# Side-chain swaps in a minibinder against the sensor kinase RcsC

Target, from the bacterial sensor histidine kinase RcsC: MSDPRTPGQKPVILVVEDQPDERFLAATLLEDTGFSVIEAETAERALAILNDRGDDVSVVFSDVRTPGPIGGFELARIIGVTWPRVRVLLTSGDAGDQPSDLRVSATFIPKPWRAEDILAWVEQAAGRSPGGDAGPEVIGPGGKIMSGPRET

Starting minibinder, 94 residues: SERQREKVRRLIARIDEMARRYLAENPDREELREEFEFLRVNLEKLLRKVERGEAGPEDQAFFRVVLRFAADGRPDFEESPGYRRFVARYIEGR

Structure prediction before any mutation:
């Protein structure tokens, strides 16, 4: 699936999820589509990975509710400050987890999500790089992209 | 490879868990047990092909279809009823 002739290496996605079956599905789905995937069980582990390899990571896909003192919203805030080129997708299983701070270059998609919605967003966030500054938009409940499907 | 075998085994386990949960929550859909069993049987055939190093693009496409089905969190048999129809449309539509 990956094509070595594509500019650069295949994009690296950091998946943050504590539930093993959920982590397996997300990681395997992304790998099968052509992404490299690094897995983390907690936001703290994800930050350690970013400190070590942040220049390689294009996207962080994280559950909002992860174990430990740092949740997915705080993870997204830290990434927005420290690794501003990294795109963040957050997901949650409970309604109403739309945060007031979503503006920090994070996109939110509620569970249950459809595989095609995750893949479409990640391809845009990681594979479209017209100068590397186009940010992803907020995905509303049910997977709708809020600012328009064509450019983003 | 061992990674490919592991992915298929874990997908089989996921399909089994989905079947158990879905049928318990939807007792009026017991007829779908055969569809879940059909997915399992074909995933086991895929596992054997991977073990023999014989898996090709058609097998990868099948894996992808089932993986996406398993990853959605709410299987929609009513919009894409039955494993056979779902898989046939994806593979034959190439």
């Amino acid at each position: 699936m990956s094509d070595p002739r594509t500019p650069g290496q295949k994009p690296v996605i950091l998946v943050v999820e504590d539930q093993p079956d959920e982590r397996f599905l997300a990681a395997t789905l992304l790998e099968d589509t052509g992404f490299s995937v690094i897995e983390a069980e907690t936001a703290e582990r994800a930050l350690a990975i970013l400190n070590d390899r942040g220049d390689d990571v294009s996207v962080v896909f994280s559950d909002v509710r992860t174990p430990g003192p740092i949740g997915g919203f705080e993870l997204a805030r830290i990434i927005g400050v420290t690794w501003p080129r990294v795109r963040v997708l957050l997901t949650s299983g409970d309604a109403g987890d739309q945060p007031s701070d979503l503006r920090v270059s994070a996109t939110f998609i509620p569970k249950p999500w459809r595989a095609e919605d995750i893949l479409a967003w990640v391809e845009q966030a990681a594979g479209r790089s017209p100068g590397g500054d186009a940010g992803p938009e907020v995905i509303g409940p049910g997977g709708k992209i809020m600012s328009g499907p064509r450019e983003t | 490879s061992e990674r490919q075998r592991e992915k298929v085994r874990r997908l089989i386990a996921r399909i089994d868990e989905m079947a158990r949960r879905y049928l318990a929550e939807n007792p009026d859909r017991e007829e779908l047990r055969e569809e879940f069993e059909f997915l399992r049987v074909n995933l086991e055939k895929l596992l054997r092909k991977v073990e023999r190093g014989e898996a090709g693009p058609e097998d990868q496409a099948f894996f992808r279809v089932v993986l996406r089905f398993a990853a959605d969190g709410r299987p929609d048999f009513e919009e894409s009823p039955g494993y056979r129809r779902f898989v046939a449309r994806y593979i034959e539509g190439r």

The site on RcsC centered on a helical patch of F24, L25, T28 and L29, bordered by acidic residues: D21 and E22 at one end, E31 and D32 at the other. Beside it, the target's P112–R114 loop led into a helix carrying A115, E116 and L119.

From binder helix 1, R3 and K7 formed salt bridges with target E31, while K7, R10 and R14 lay over the patch. From helix 3, F63 and L67 met the patch, R64 paired with target D32, and R68 and D72 reached target A115. The binder's loop residue R74 rested against target P112.

Nothing was tested at the bench: all structures and effects on binding here were computed.

## R14V

The R14V mutant far outperformed the starting design in silico. In helix 1, arginine had touched only target L25, whereas valine nestled against D21, F24 and L25. A compact nonpolar side chain probably suited this largely greasy surface better than a long, charged one. The mutant became the incumbent, the design on which further swaps were made.

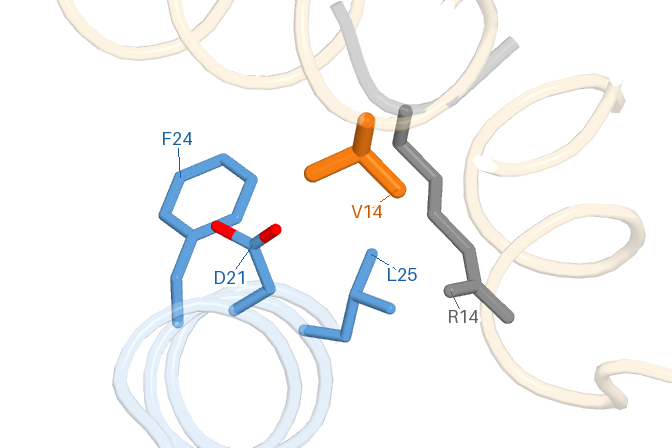
R14V beside target D21, F24 and L25, with the old side chain gray, the new one orange and target residues blue. In every panel, a dashed line is a polar contact in that particular model; only those that persist from model to model count as bonds in the text.

## R68Y

Swapping R68 for tyrosine brought a predicted loss. Arginine had contacted target A115 from helix 3, and the ring added L29, E116 and L119, but binder R64 stopped packing against target D32. That disturbance may have outweighed the broader contact, and the swap was dropped.

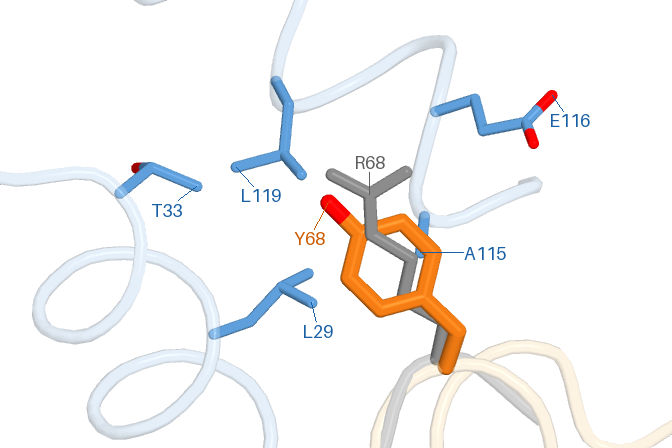
R68Y with target L29, T33, A115, E116 and L119.

## D72K

D72K was predicted to destabilize the complex greatly. The helix 3 aspartate had lain against target R114 and hydrogen-bonded to the backbone of A115; lysine merely grazed P112 and W113. Although binder R74 no longer sat near the like charge of target R114, this apparently could not offset losing the hydrogen bond and adding a positive charge near R114. D72 stayed.

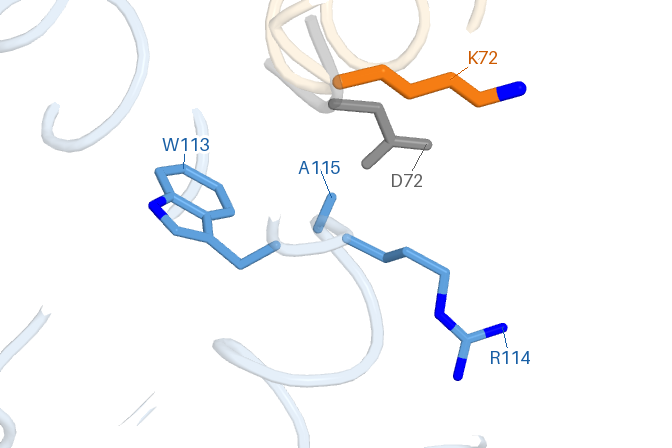
D72K with target W113, R114 and A115.

## L67F

L67F made a far poorer predicted binder and was set aside. Leucine had sat on target T28 and L29, and phenylalanine extended from helix 3 to F24 and L25 as well. Binder R68 gained target L29, but R10 lost its hydrogen bond to the target's P20 backbone, and R64 lost its packing and salt bridge with target D32. The ring was probably too bulky to leave the surrounding polar contacts intact.

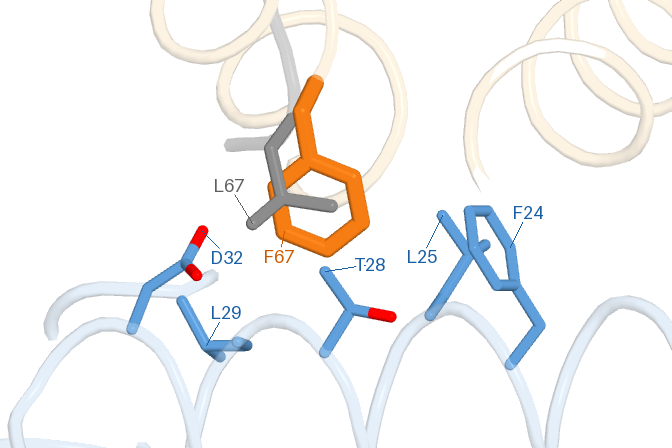
L67F with target F24, L25, T28, L29 and D32.

## L11P

With L11P came a large predicted loss, so the incumbent stood. Leucine had leaned on target F24 in the incumbent, but the mutant could not be placed reliably on RcsC. Proline lacks the backbone NH needed for helical hydrogen bonding and plausibly distorted helix 1.

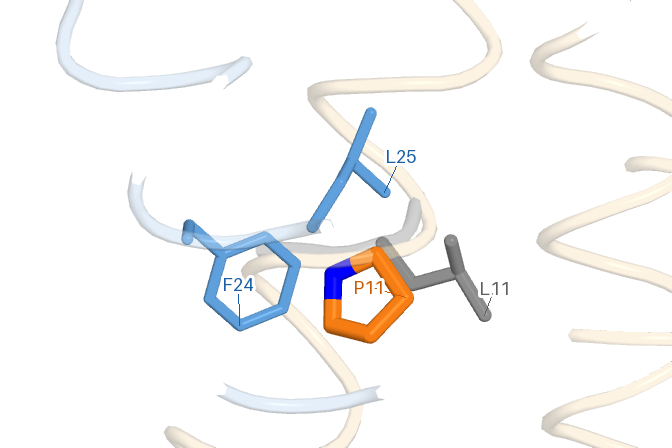
L11P overlaid on the earlier design's pose, with target F24 and L25.

## F63V

The F63V mutant underperformed the incumbent by a wide margin in silico. Phenylalanine had reached target T28, while valine held no lasting contact. Binder A70 picked up target L25 and R74 was no longer close to target R114, but K7 lost its salt bridge to target E31. Valine was probably too short, and its branching is also unfavorable in helices. F63 was retained.

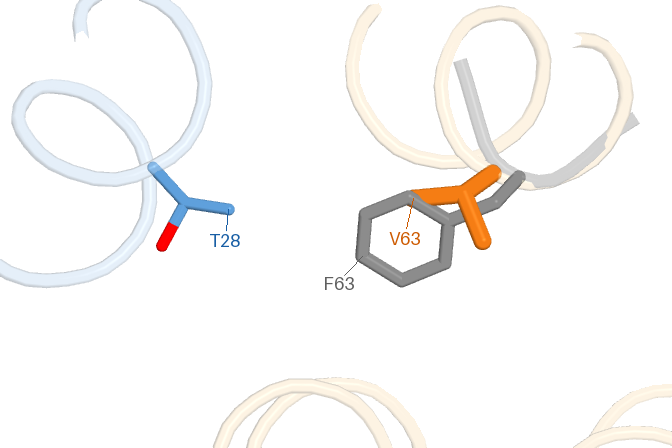
F63V with target T28.

## D72N

D72N left predicted binding about unchanged and was not adopted. Like aspartate, asparagine rested on target R114 and hydrogen-bonded to the A115 backbone; the close approach of binder R74 to target R114 disappeared. Read alongside D72K, this suggested that shape and hydrogen bonding mattered more here than negative charge.

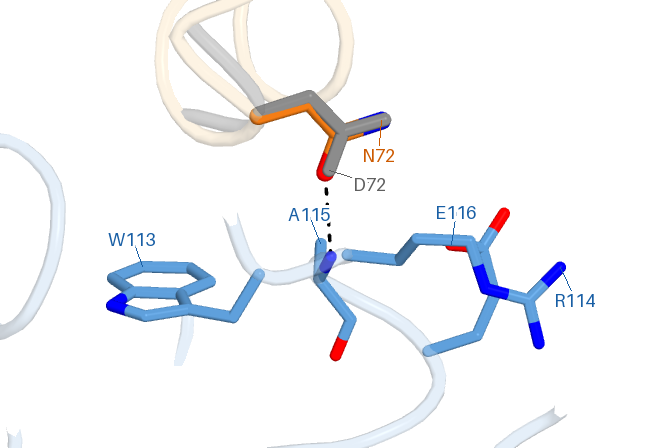
D72N with target W113, R114, A115 and E116.

## P75A

The P75A swap yielded a predicted gain. The loop proline had made no lasting contact, whereas alanine settled against target P112. Binder R74 traded its proximity to target R114 for packing and a salt bridge with target E22, and binder P81 met target R114. Removing proline's backbone constraint may have let the loop fit more closely. This mutant, carrying R14V and P75A, became the incumbent.

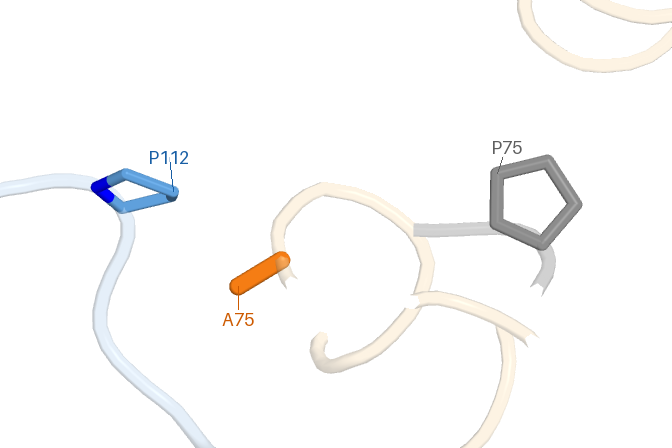
P75A with target P112, the old binder overlaid on the new pose.

## L67Q

L67Q was predicted to destabilize the complex severely and was discarded. Glutamine kept leucine's contact with target L29 and hydrogen-bonded to D32, but gave up T28. Binder F63 also left target T28, and R64 parted from target D32, which formed a salt bridge with binder K7 instead. A polar amide seemed a poor substitute for nonpolar packing in the middle of the interface.

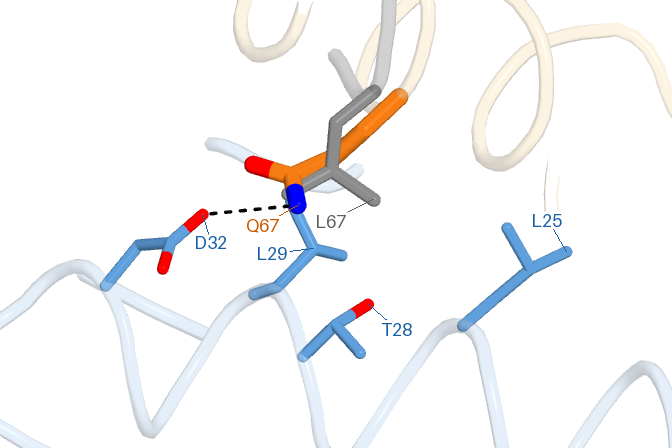
L67Q with target L25, T28, L29 and D32.

## R68Y with P75A present

On the new incumbent, R68Y made no appreciable difference in silico. Tyrosine kept arginine's contact with target A115 and added L29 and L119. This time binder R64 stayed against target D32, which might explain why the earlier loss did not recur. The extra contact still bought no advantage, so R68 remained.

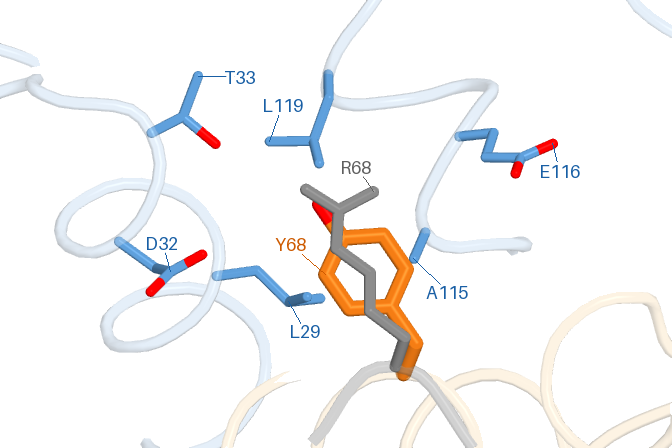
R68Y with target L29, D32, T33, A115, E116 and L119.

## F38L

F38L gave a poorer predicted binder and was not kept. Neither residue at this helix 2 position consistently touched RcsC, yet binder R74 lost its packing on target E22, as did binder P81 on target R114. The phenylalanine may have supported the interface indirectly, through the binder's own fold.

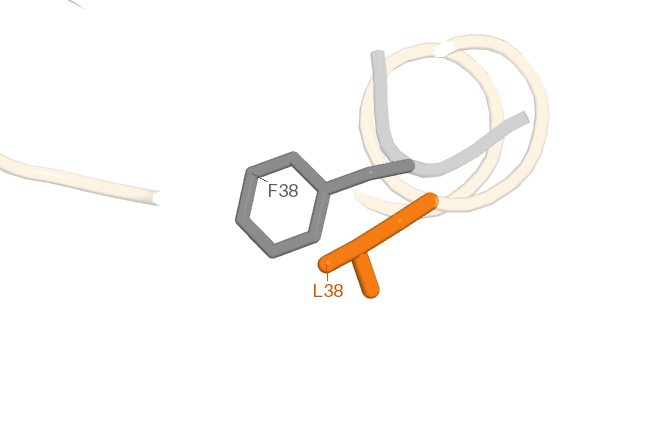
F38L, with no target residue near enough to be drawn.

## F63L

Replacing F63 with leucine led to a predicted loss, and the incumbent held. As with valine, the contact with target T28 vanished, along with the salt bridge from binder K7 to target E31. Leucine favors helices, so the shared problem was more likely the missing reach of the aromatic ring.

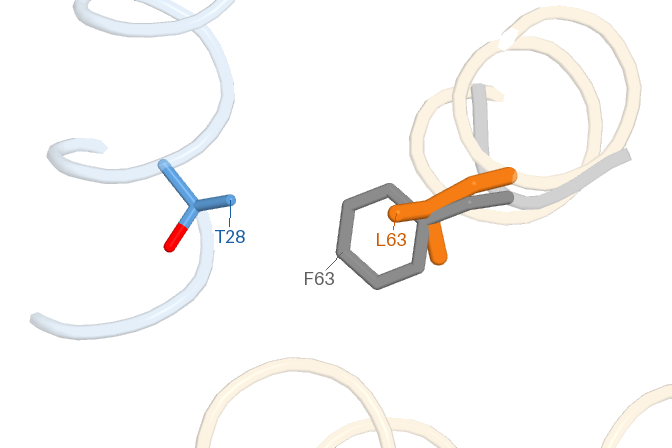
F63L with target T28.

## R74N

The R74N mutant ran about level with the incumbent in silico and was not carried forward. Arginine had packed and formed a salt bridge with target E22; asparagine lay against target P112 instead. Either the new contact compensated, or the salt bridge contributed little, as is common for ion pairs exposed to water.

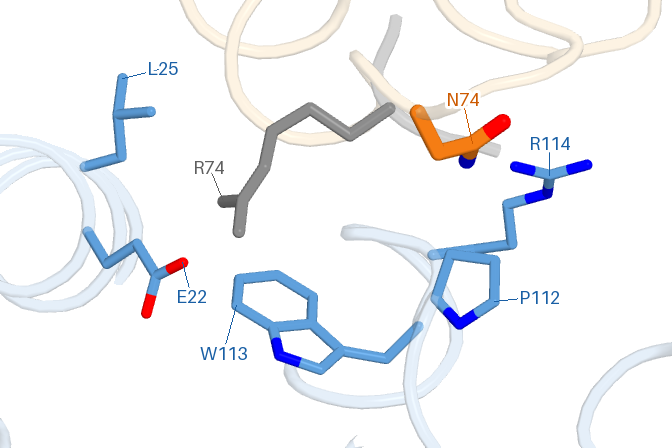
R74N with target E22, L25, P112, W113 and R114.

## R10W

R10W produced a large predicted loss. Arginine had rested on target F24 and hydrogen-bonded to the P20 backbone; tryptophan covered F24 and L25 without that bond. Binder R3, E6 and A71 gained contacts with target E39, F24 and L25, respectively, while binder L11, V14 and R74 lost their packing on target F24, D21 and E22. The bulky ring probably shifted helix 1 out of a more favorable position. R10 stayed.

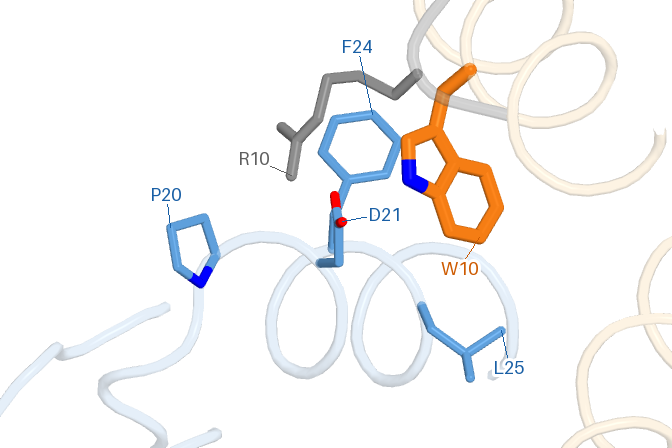
R10W with target P20, D21, F24 and L25.

## F63W

Predicted binding was essentially the same after F63W, leaving the incumbent in place. Tryptophan preserved the contact with target T28 and added a hydrogen bond to D32. Binder L67 gained target D32, while binder K7 lost target T28. Given the valine and leucine results, a large aromatic side chain appeared to be what this position needed.

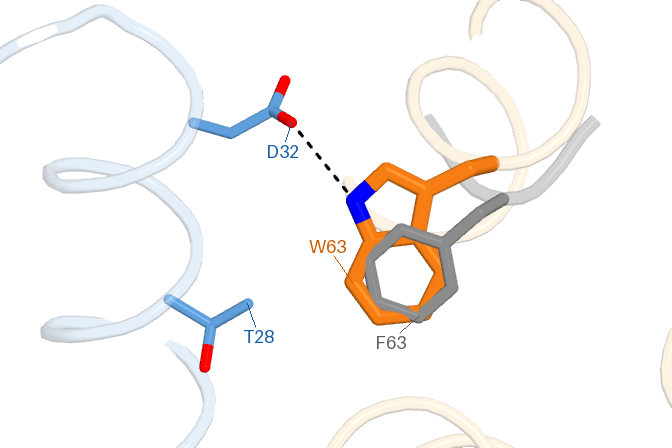
F63W with target T28 and D32.

## F62M

The F62M mutant underperformed in silico and was dropped. Neither side chain kept in contact with RcsC from helix 3, and the only change at the interface was a new salt bridge from binder R85 to target E116. The contacts did not explain the loss; weaker packing within the binder was one possibility.

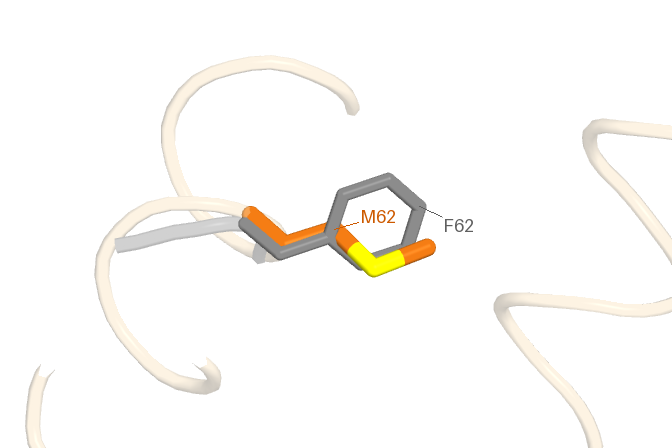
F62M, with no target residue close enough to show.

## L67P

L67P was a much poorer predicted binder and was rejected. Leucine had covered target T28 and L29, but no trustworthy arrangement of the complex emerged with proline. The swap likely both removed that packing and disrupted helix 3.

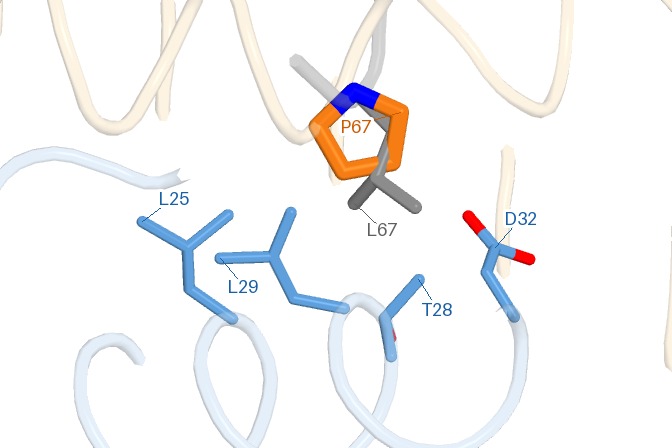
L67P with target L25, T28, L29 and D32.

## The final design: R14V and P75A

The best design carried R14V and P75A, and it far outperformed the start in silico, with a confidently predicted interface.

Final sequence: SERQREKVRRLIAVIDEMARRYLAENPDREELREEFEFLRVNLEKLLRKVERGEAGPEDQAFFRVVLRFAADGRADFEESPGYRRFVARYIEGR

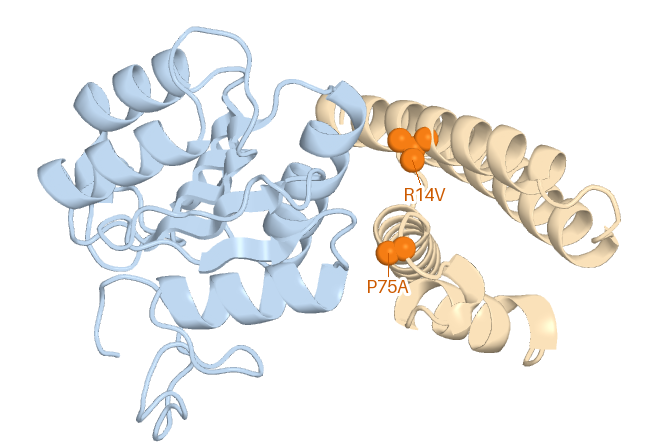
The final complex, with RcsC pale blue, the binder pale orange and the side chains changed by R14V and P75A as orange spheres.

## What RcsC wants from a binder

The predictions favored closely fitting nonpolar side chains over the target's F24, L25, T28 and L29: a compact valine at binder position 14, leucines at 11 and 67, and phenylalanine or tryptophan at 63. Around these, the favored design kept binder R10 bonded to the target's P20 backbone, R3 and K7 paired with target E31, and R64 paired with target D32, although the last three binder residues were never swapped.

Along the target's P112–A115 stretch, the predictions favored a short hydrogen-bond acceptor, aspartate or asparagine, at binder position 72, and alanine over proline at 75. Binder D76 and P81 also engaged target R114 in the final model, while position 74 accepted either arginine or asparagine.

They argued against proline at helical positions 11 and 67, large rings at 10 and 67, glutamine at 67, lysine at 72 and smaller aliphatic residues at 63. They also favored keeping binder F38 and F62, though neither steadily touched RcsC. Broader contact from a single side chain, as with tyrosine at 68, was not enough for a predicted gain, so each swap is best judged by what happens across the whole interface.